Mutations in a nanobody against a Sphingobacterium N-acetyltransferase

Target N-acetyltransferase, possibly a single domain of it: MEIVLTDTRNITADQILPLYEANAWSAAQKSDRLLKGLINSHSLITAWNGDILVGLGNAISDGHLVVYYPHLLVLPSYQGKGIGHLIMDKMQQIYKDFHMQMLTADGKAIDFYKKVGFERAGQTEPMWIYSGGDH

Starting nanobody, numbered sequentially and not by an antibody scheme: QVQLQESGGGLVQAGGSLRLSCAASGSDSPIYMSGWYRQAPGKQRELVAHSGVVSKPDYADSVKGRFTISRDNAKNTVYLQMNSLKPEDTAVYYCNALIPVTDTLWVLYWGQGTQVTVSS

Here is the predicted structure of the unmutated complex.
Amino acid sequence: MEIVLTDTRNITADQILPLYEANAWSAAQKSDRLLKGLINSHSLITAWNGDILVGLGNAISDGHLVVYYPHLLVLPSYQGKGIGHLIMDKMQQIYKDFHMQMLTADGKAIDFYKKVGFERAGQTEPMWIYSGGDH
Amino acid sequence: QVQLQESGGGLVQAGGSLRLSCAASGSDSPIYMSGWYRQAPGKQRELVAHSGVVSKPDYADSVKGRFTISRDNAKNTVYLQMNSLKPEDTAVYYCNALIPVTDTLWVLYWGQGTQVTVSS
Repeated sequence: MEIVLTDTRNITADQILPLYEANAWSAAQKSDRLLKGLINSHSLITAWNGDILVGLGNAISDGHLVVYYPHLLVLPSYQGKGIGHLIMDKMQQIYKDFHMQMLTADGKAIDFYKKVGFERAGQTEPMWIYSGGDH
Repeated sequence: QVQLQESGGGLVQAGGSLRLSCAASGSDSPIYMSGWYRQAPGKQRELVAHSGVVSKPDYADSVKGRFTISRDNAKNTVYLQMNSLKPEDTAVYYCNALIPVTDTLWVLYWGQGTQVTVSS
């Protein structure tokens, strides 16, 4: 079976839930709200093995100056196969001329994002009000 | 039908060089991204080098400074220049490429592999 990427939004809550649960994201508790958020993204790239959603990434943007990447997930059994790189390369192609591409990453993901060209923002720090529980 | 074919493998003495090629046929679409992977006997397939359209190439730590990925978009061909080869580089080398099939669909294709053997 081969991996296929698409930017169509033909996804269902039943398809996304296993991906989020396998990655232990608390957003899986509200799959309808999660699905609506993903579908309303400025960009959504999904990766498939047949009917199985094996990864996704989304982007929020004004369409002109800045883009934020809230989610990049790959099923644990499919990690290490380059799927995260495929998704991020497609995203960086879409937004290559933007003034700023930004994200937040936990300690495990920082090395991955450095490899795809991100760096820590120097003395700039993200600020948030956070209501999740998956830290 | 899209096909990827690796070539350029073979037997080489330690310290030598090889250049692998991966030619895409059966599509007029450009390669969006590509990578080289290798699999030694009894081991898992591992990433060697990855090249995208806009991102800088990325390399496994074990090959940095010795291997270079490049491509010729006119020929739809990806290359891996391997210098200063070591016996631990012995493996079957596979290329992959992400190629658009439609405006909304991109498929990751894999080649069949080419053997590289580095003797001491």

All structures and binding outcomes here are computed predictions, with no experiment behind them.

Round 1. Following Y32R in CDR1, the target is predicted to be bound far worse than by the starting design. The binder's Y32 rests against K90 on a target helix, and with arginine there the complex cannot be modelled reliably. Placing a positive charge beside that lysine is the likely cause.

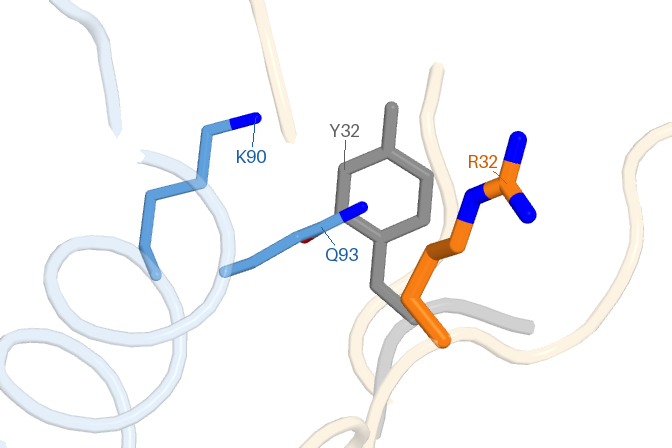
Y32R near target K90 and Q93, with the old side chain in gray, the new one in orange and target residues in blue. Throughout, dashed lines are the polar contacts of just the one model drawn; a bond that most other predictions lack is treated as absent in the text.

Round 2. The S55I variant, changed in CDR2, is a much stronger predicted binder than the starting design. Serine offers only a hydrogen bond to target D89. Isoleucine bonds to D89 through a backbone contact and also lies against target M88, D89, Q92 and V116. Covering this partly hydrophobic helical surface probably accounts for the gain. S55I is carried forward.

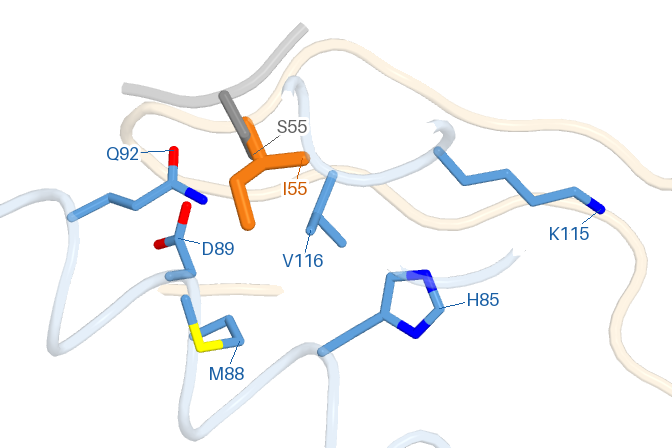
S55I among target H85, M88, D89, Q92, K115 and V116.

Round 3. W106L, applied to CDR3, yields a far looser predicted binder than the best design so far. The tryptophan makes a backbone-to-backbone hydrogen bond with target L5 and contacts L5, T6, D7 and K90, linking a target strand to a helix. The leucine variant has no dependable binding geometry. Leucine is hydrophobic too, but presumably too small to span that surface.

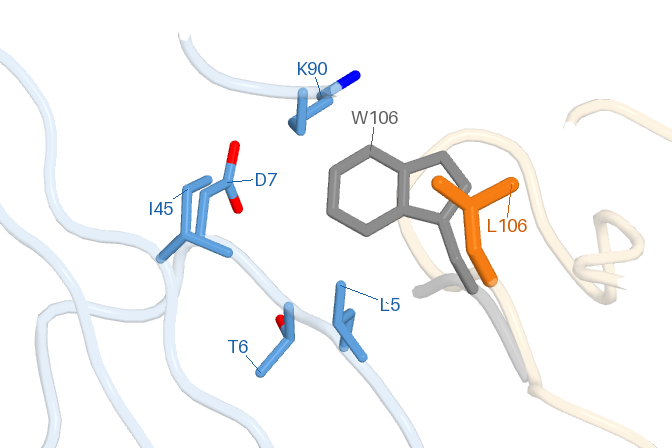
W106L beside target L5, T6, D7, I45 and K90.

Round 4. D58G in CDR2 seems to hurt predicted binding relative to the best design so far. The aspartate lies against target K115 and forms a salt bridge with it, whereas glycine makes no lasting contact. Binder M33 picks up target H85 and binder L105 picks up target V4, but these apparently do not replace the charge pair.

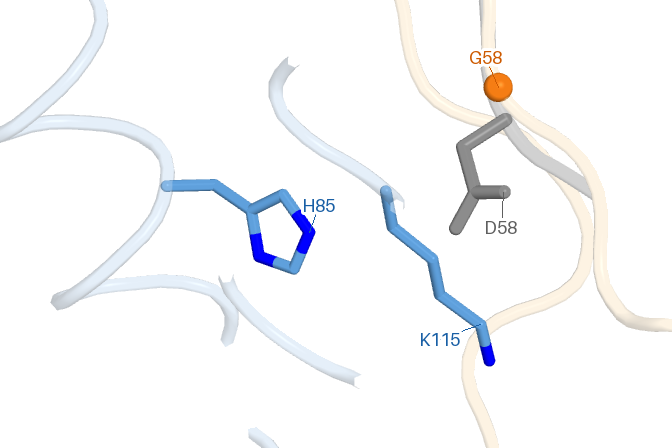
D58G near target H85 and K115.

Round 5. Following G52D in CDR2, the target is expected to be bound far worse than by the best design so far. The glycine just grazes target D89, and the aspartate variant cannot be placed on the target with confidence. The new carboxylate probably repels D89, and it may also crowd a spot where glycine leaves room.

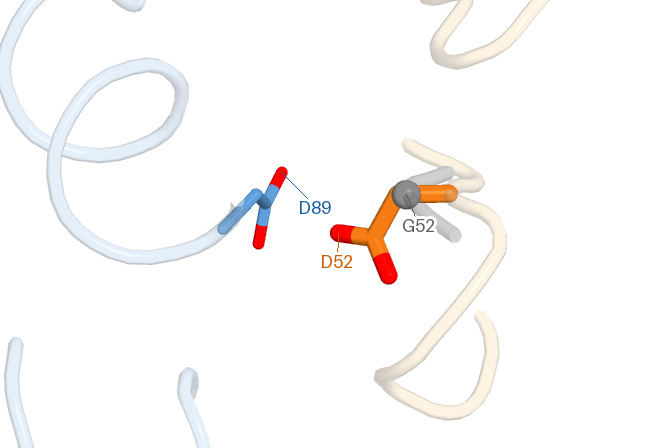
G52D next to target D89.

Round 6. The CDR3 variant L98F, set against the best design so far, is a much weaker predicted binder. Phenylalanine touches target L5 and L86 just as leucine does, but the surrounding loop suffers. Binder T104, W106 and L108 lose their packing against target T8, D7 and L86 respectively, while only binder L105 gains, at target V4. The larger ring probably pushes CDR3 out of its fit.

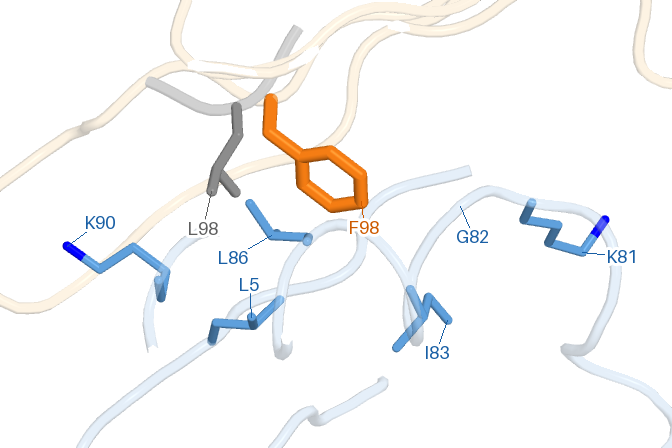
L98F among target L5, K81, G82, I83, L86 and K90.

Round 7. L98D yields a far looser predicted binder than the best design so far. Aspartate keeps the contact with target L86, gives up L5 and forms a salt bridge with K90, while binder M33 gains target H85. The likely problem is the cost of stripping water from a carboxylate beside hydrophobic side chains, which the salt bridge does not appear to repay.

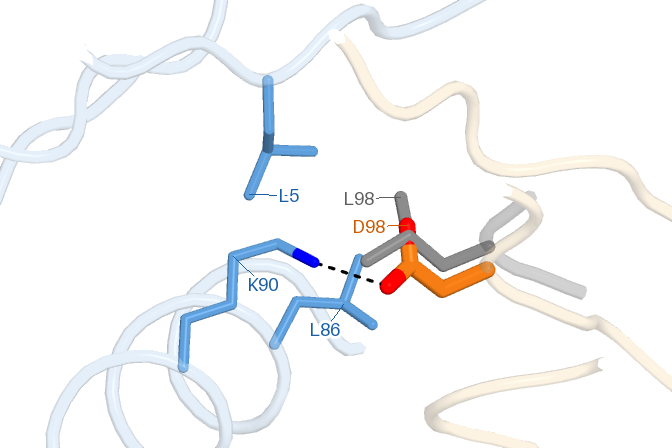
L98D with target L5, L86 and K90.

Round 8. Y109F in CDR3 seems not to matter for predicted binding and is not kept. The tyrosine only brushes target E2, and phenylalanine has no persistent contact. Binder V107 loses target E2 while binder M33 gains target H85. The hydroxyl appears to contribute little at this edge of the interface.

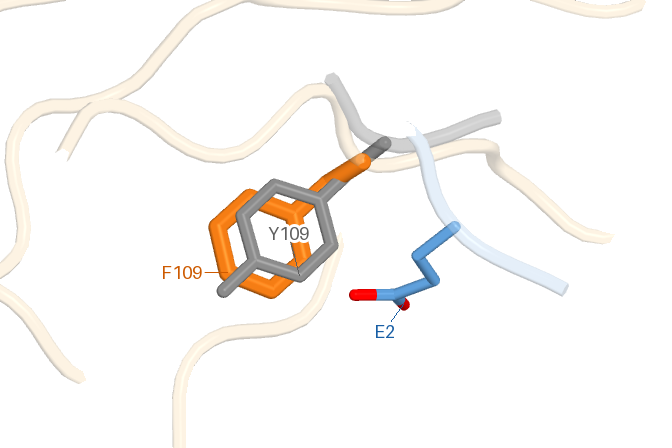
Y109F near target E2.

Round 9. Following I55V, the target is predicted to be bound worse than by the best design so far. Valine keeps the backbone hydrogen bond to target D89 and the packing on D89 and V116, but no longer reaches M88 or Q92. Binder L105 gains target V4. Together with round 2, this suggests that the position rewards hydrophobic reach, down to a single methylene group.

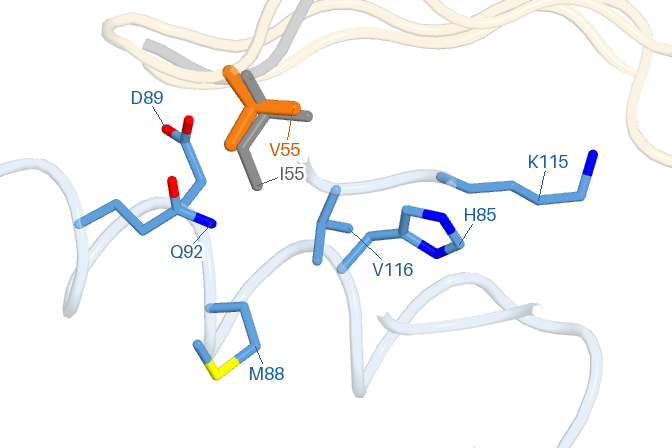
I55V among target H85, M88, D89, Q92, K115 and V116.

Round 10. The L98G variant is predicted to bind about as well as the best design so far and is not kept. Glycine gives up target L5 and scarcely meets L86. A hydrogen bond to the target K81 backbone passes from binder Y37 to N96. In CDR3, T104 trades target T8 for D7, W106 loses its packing on target D7, and L105 gains target V4. The leucine's packing thus looks dispensable, so rounds 6 and 7 more probably reflect the bulk and charge they introduce.

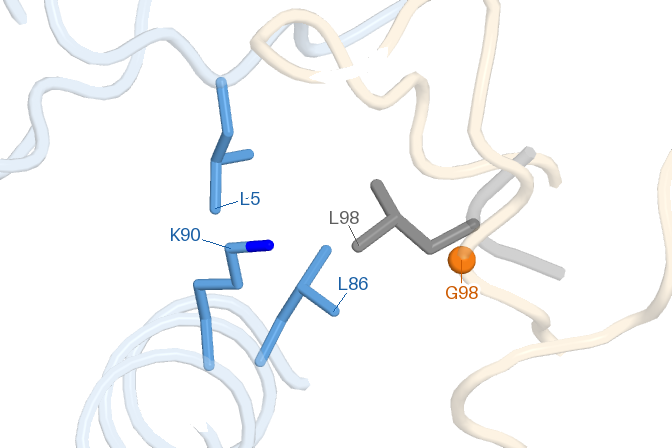
L98G with target L5, L86 and K90.

Round 11. L105Q in CDR3 yields a predicted binder equivalent to the best design so far and is not carried forward. Leucine only skims target V4, L5 and T6, while glutamine settles against V4. Binder M33 gains target H85, and binder Y109 gains target E2. The side chain is probably exposed enough for either a polar or a hydrophobic residue to serve.

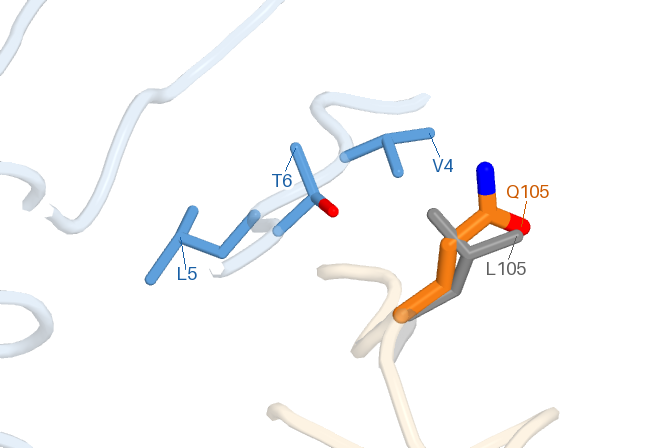
L105Q along target V4, L5 and T6.

Round 12. Y32E seems to help predicted binding relative to the best design so far. Where tyrosine simply packs against target K90, glutamate forms a salt bridge with it, and binder M33 gains target H85. Read with round 1, this points to charge complementarity as the explanation. The best design so far now carries Y32E/S55I.

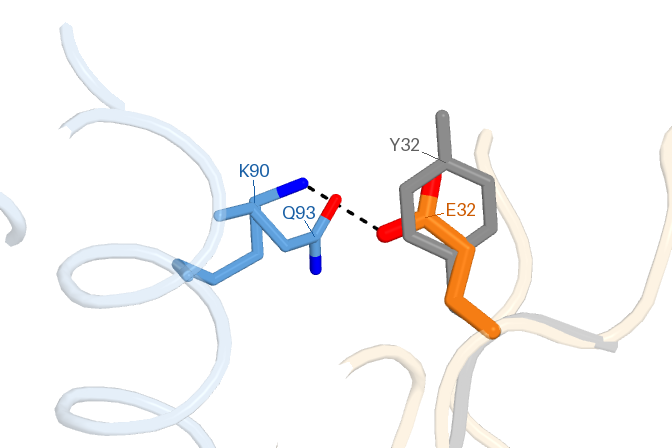
Y32E near target K90 and Q93.

Round 13. Following W106Y, the target is expected to be bound worse than by the best design so far. Tyrosine keeps the backbone bond to target L5, and it both touches and hydrogen-bonds to K90, but the packing on L5, T6 and D7 disappears. Binder T104 also loses its backbone bond to target D7, though binder Y37 gains a bond to the target G82 backbone. As in round 3, a smaller side chain seems unable to cover what the indole does.

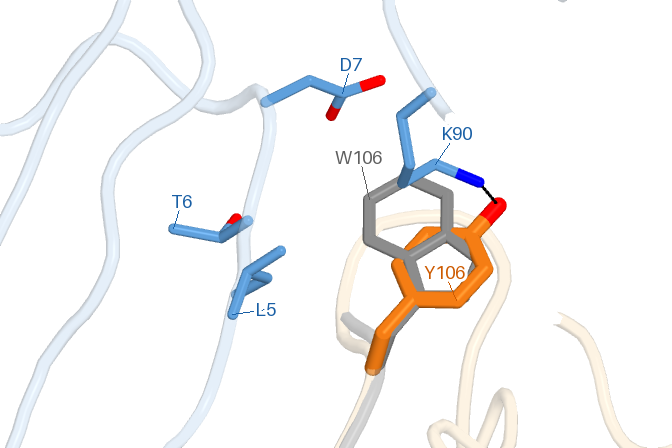
W106Y beside target L5, T6, D7 and K90.

Round 14. The CDR3 variant V107G is on a par with the best design so far in predicted binding and is not kept. Valine rests on target V4, while glycine makes only a glancing contact with I3. This stretch of the loop is probably held by the backbone bonds of its neighbors, W106 and L108, leaving little for this side chain to do.

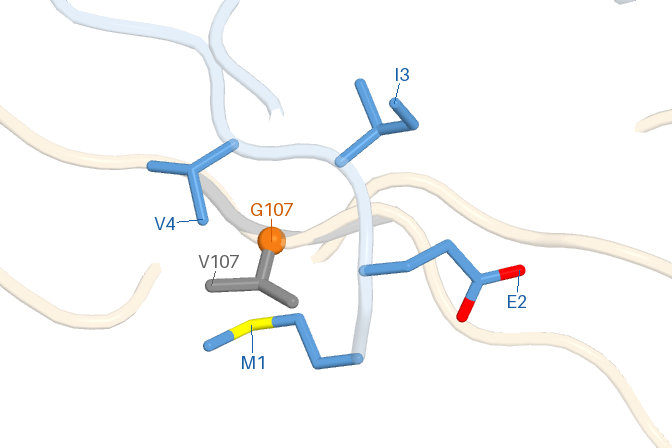
V107G along target M1, E2, I3 and V4.

Round 15. P100R in CDR3 yields a tighter predicted binder than the best design so far and is kept. Neither proline nor arginine makes a stable contact with the target. Binder L98 gains target K90, binder I55 loses target Q92, and binder E32 comes close to the like-charged target D89. These contacts do not explain the improvement.

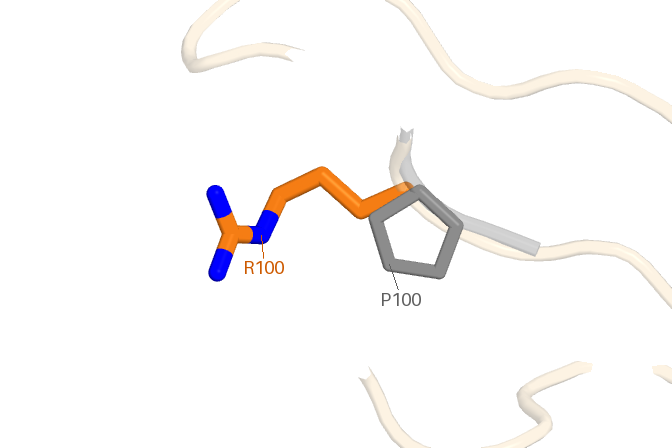
P100R, with no target residue close enough to be drawn.

The best design overall is Y32E/S55I/P100R. It has a confidently modelled interface and is predicted to bind far better than the start.

Final sequence: QVQLQESGGGLVQAGGSLRLSCAASGSDSPIEMSGWYRQAPGKQRELVAHSGVVIKPDYADSVKGRFTISRDNAKNTVYLQMNSLKPEDTAVYYCNALIRVTDTLWVLYWGQGTQVTVSS

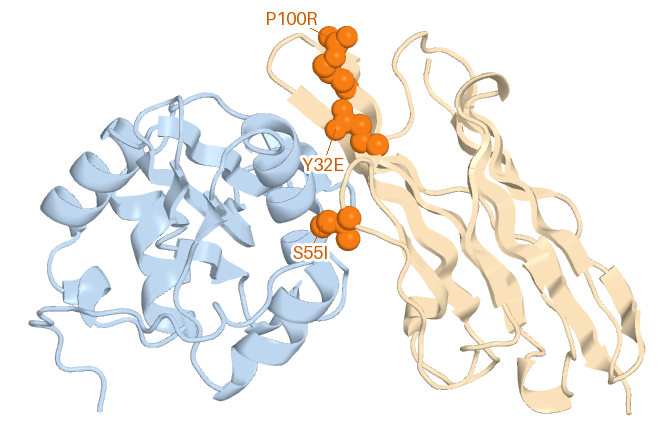
The final complex, with the target in pale blue, the binder in pale orange and the side chains that differ from the start as orange spheres.

The predictions favor a binder that grips both the target's N-terminal strand and the helical face running from H85 to Q93. Along the strand and the loop after it, binder L108, W106 and T104 pair by backbone hydrogen bonds with target I3, L5 and D7. Position 106 is best left as tryptophan, since both smaller replacements lower predicted binding. On the helical side, position 55 wants a hydrophobic side chain with isoleucine's reach toward target M88 and V116. Binder M33, H50, V53 and V54 also contact this face, but their preferences are untested.

Acidic residues are favored at binder positions 32 and 58, opposite target K90 and K115. Arginine is favored over proline at position 100, for reasons that remain unclear. The changes to avoid are a positive charge at 32, aspartate in place of G52 beside target D89, and a bulky ring or a carboxylate at 98, where leucine and glycine both serve. Binder positions 105, 107 and 109 each tolerate the one substitution tried, which makes them the likeliest places for changes that leave predicted binding intact.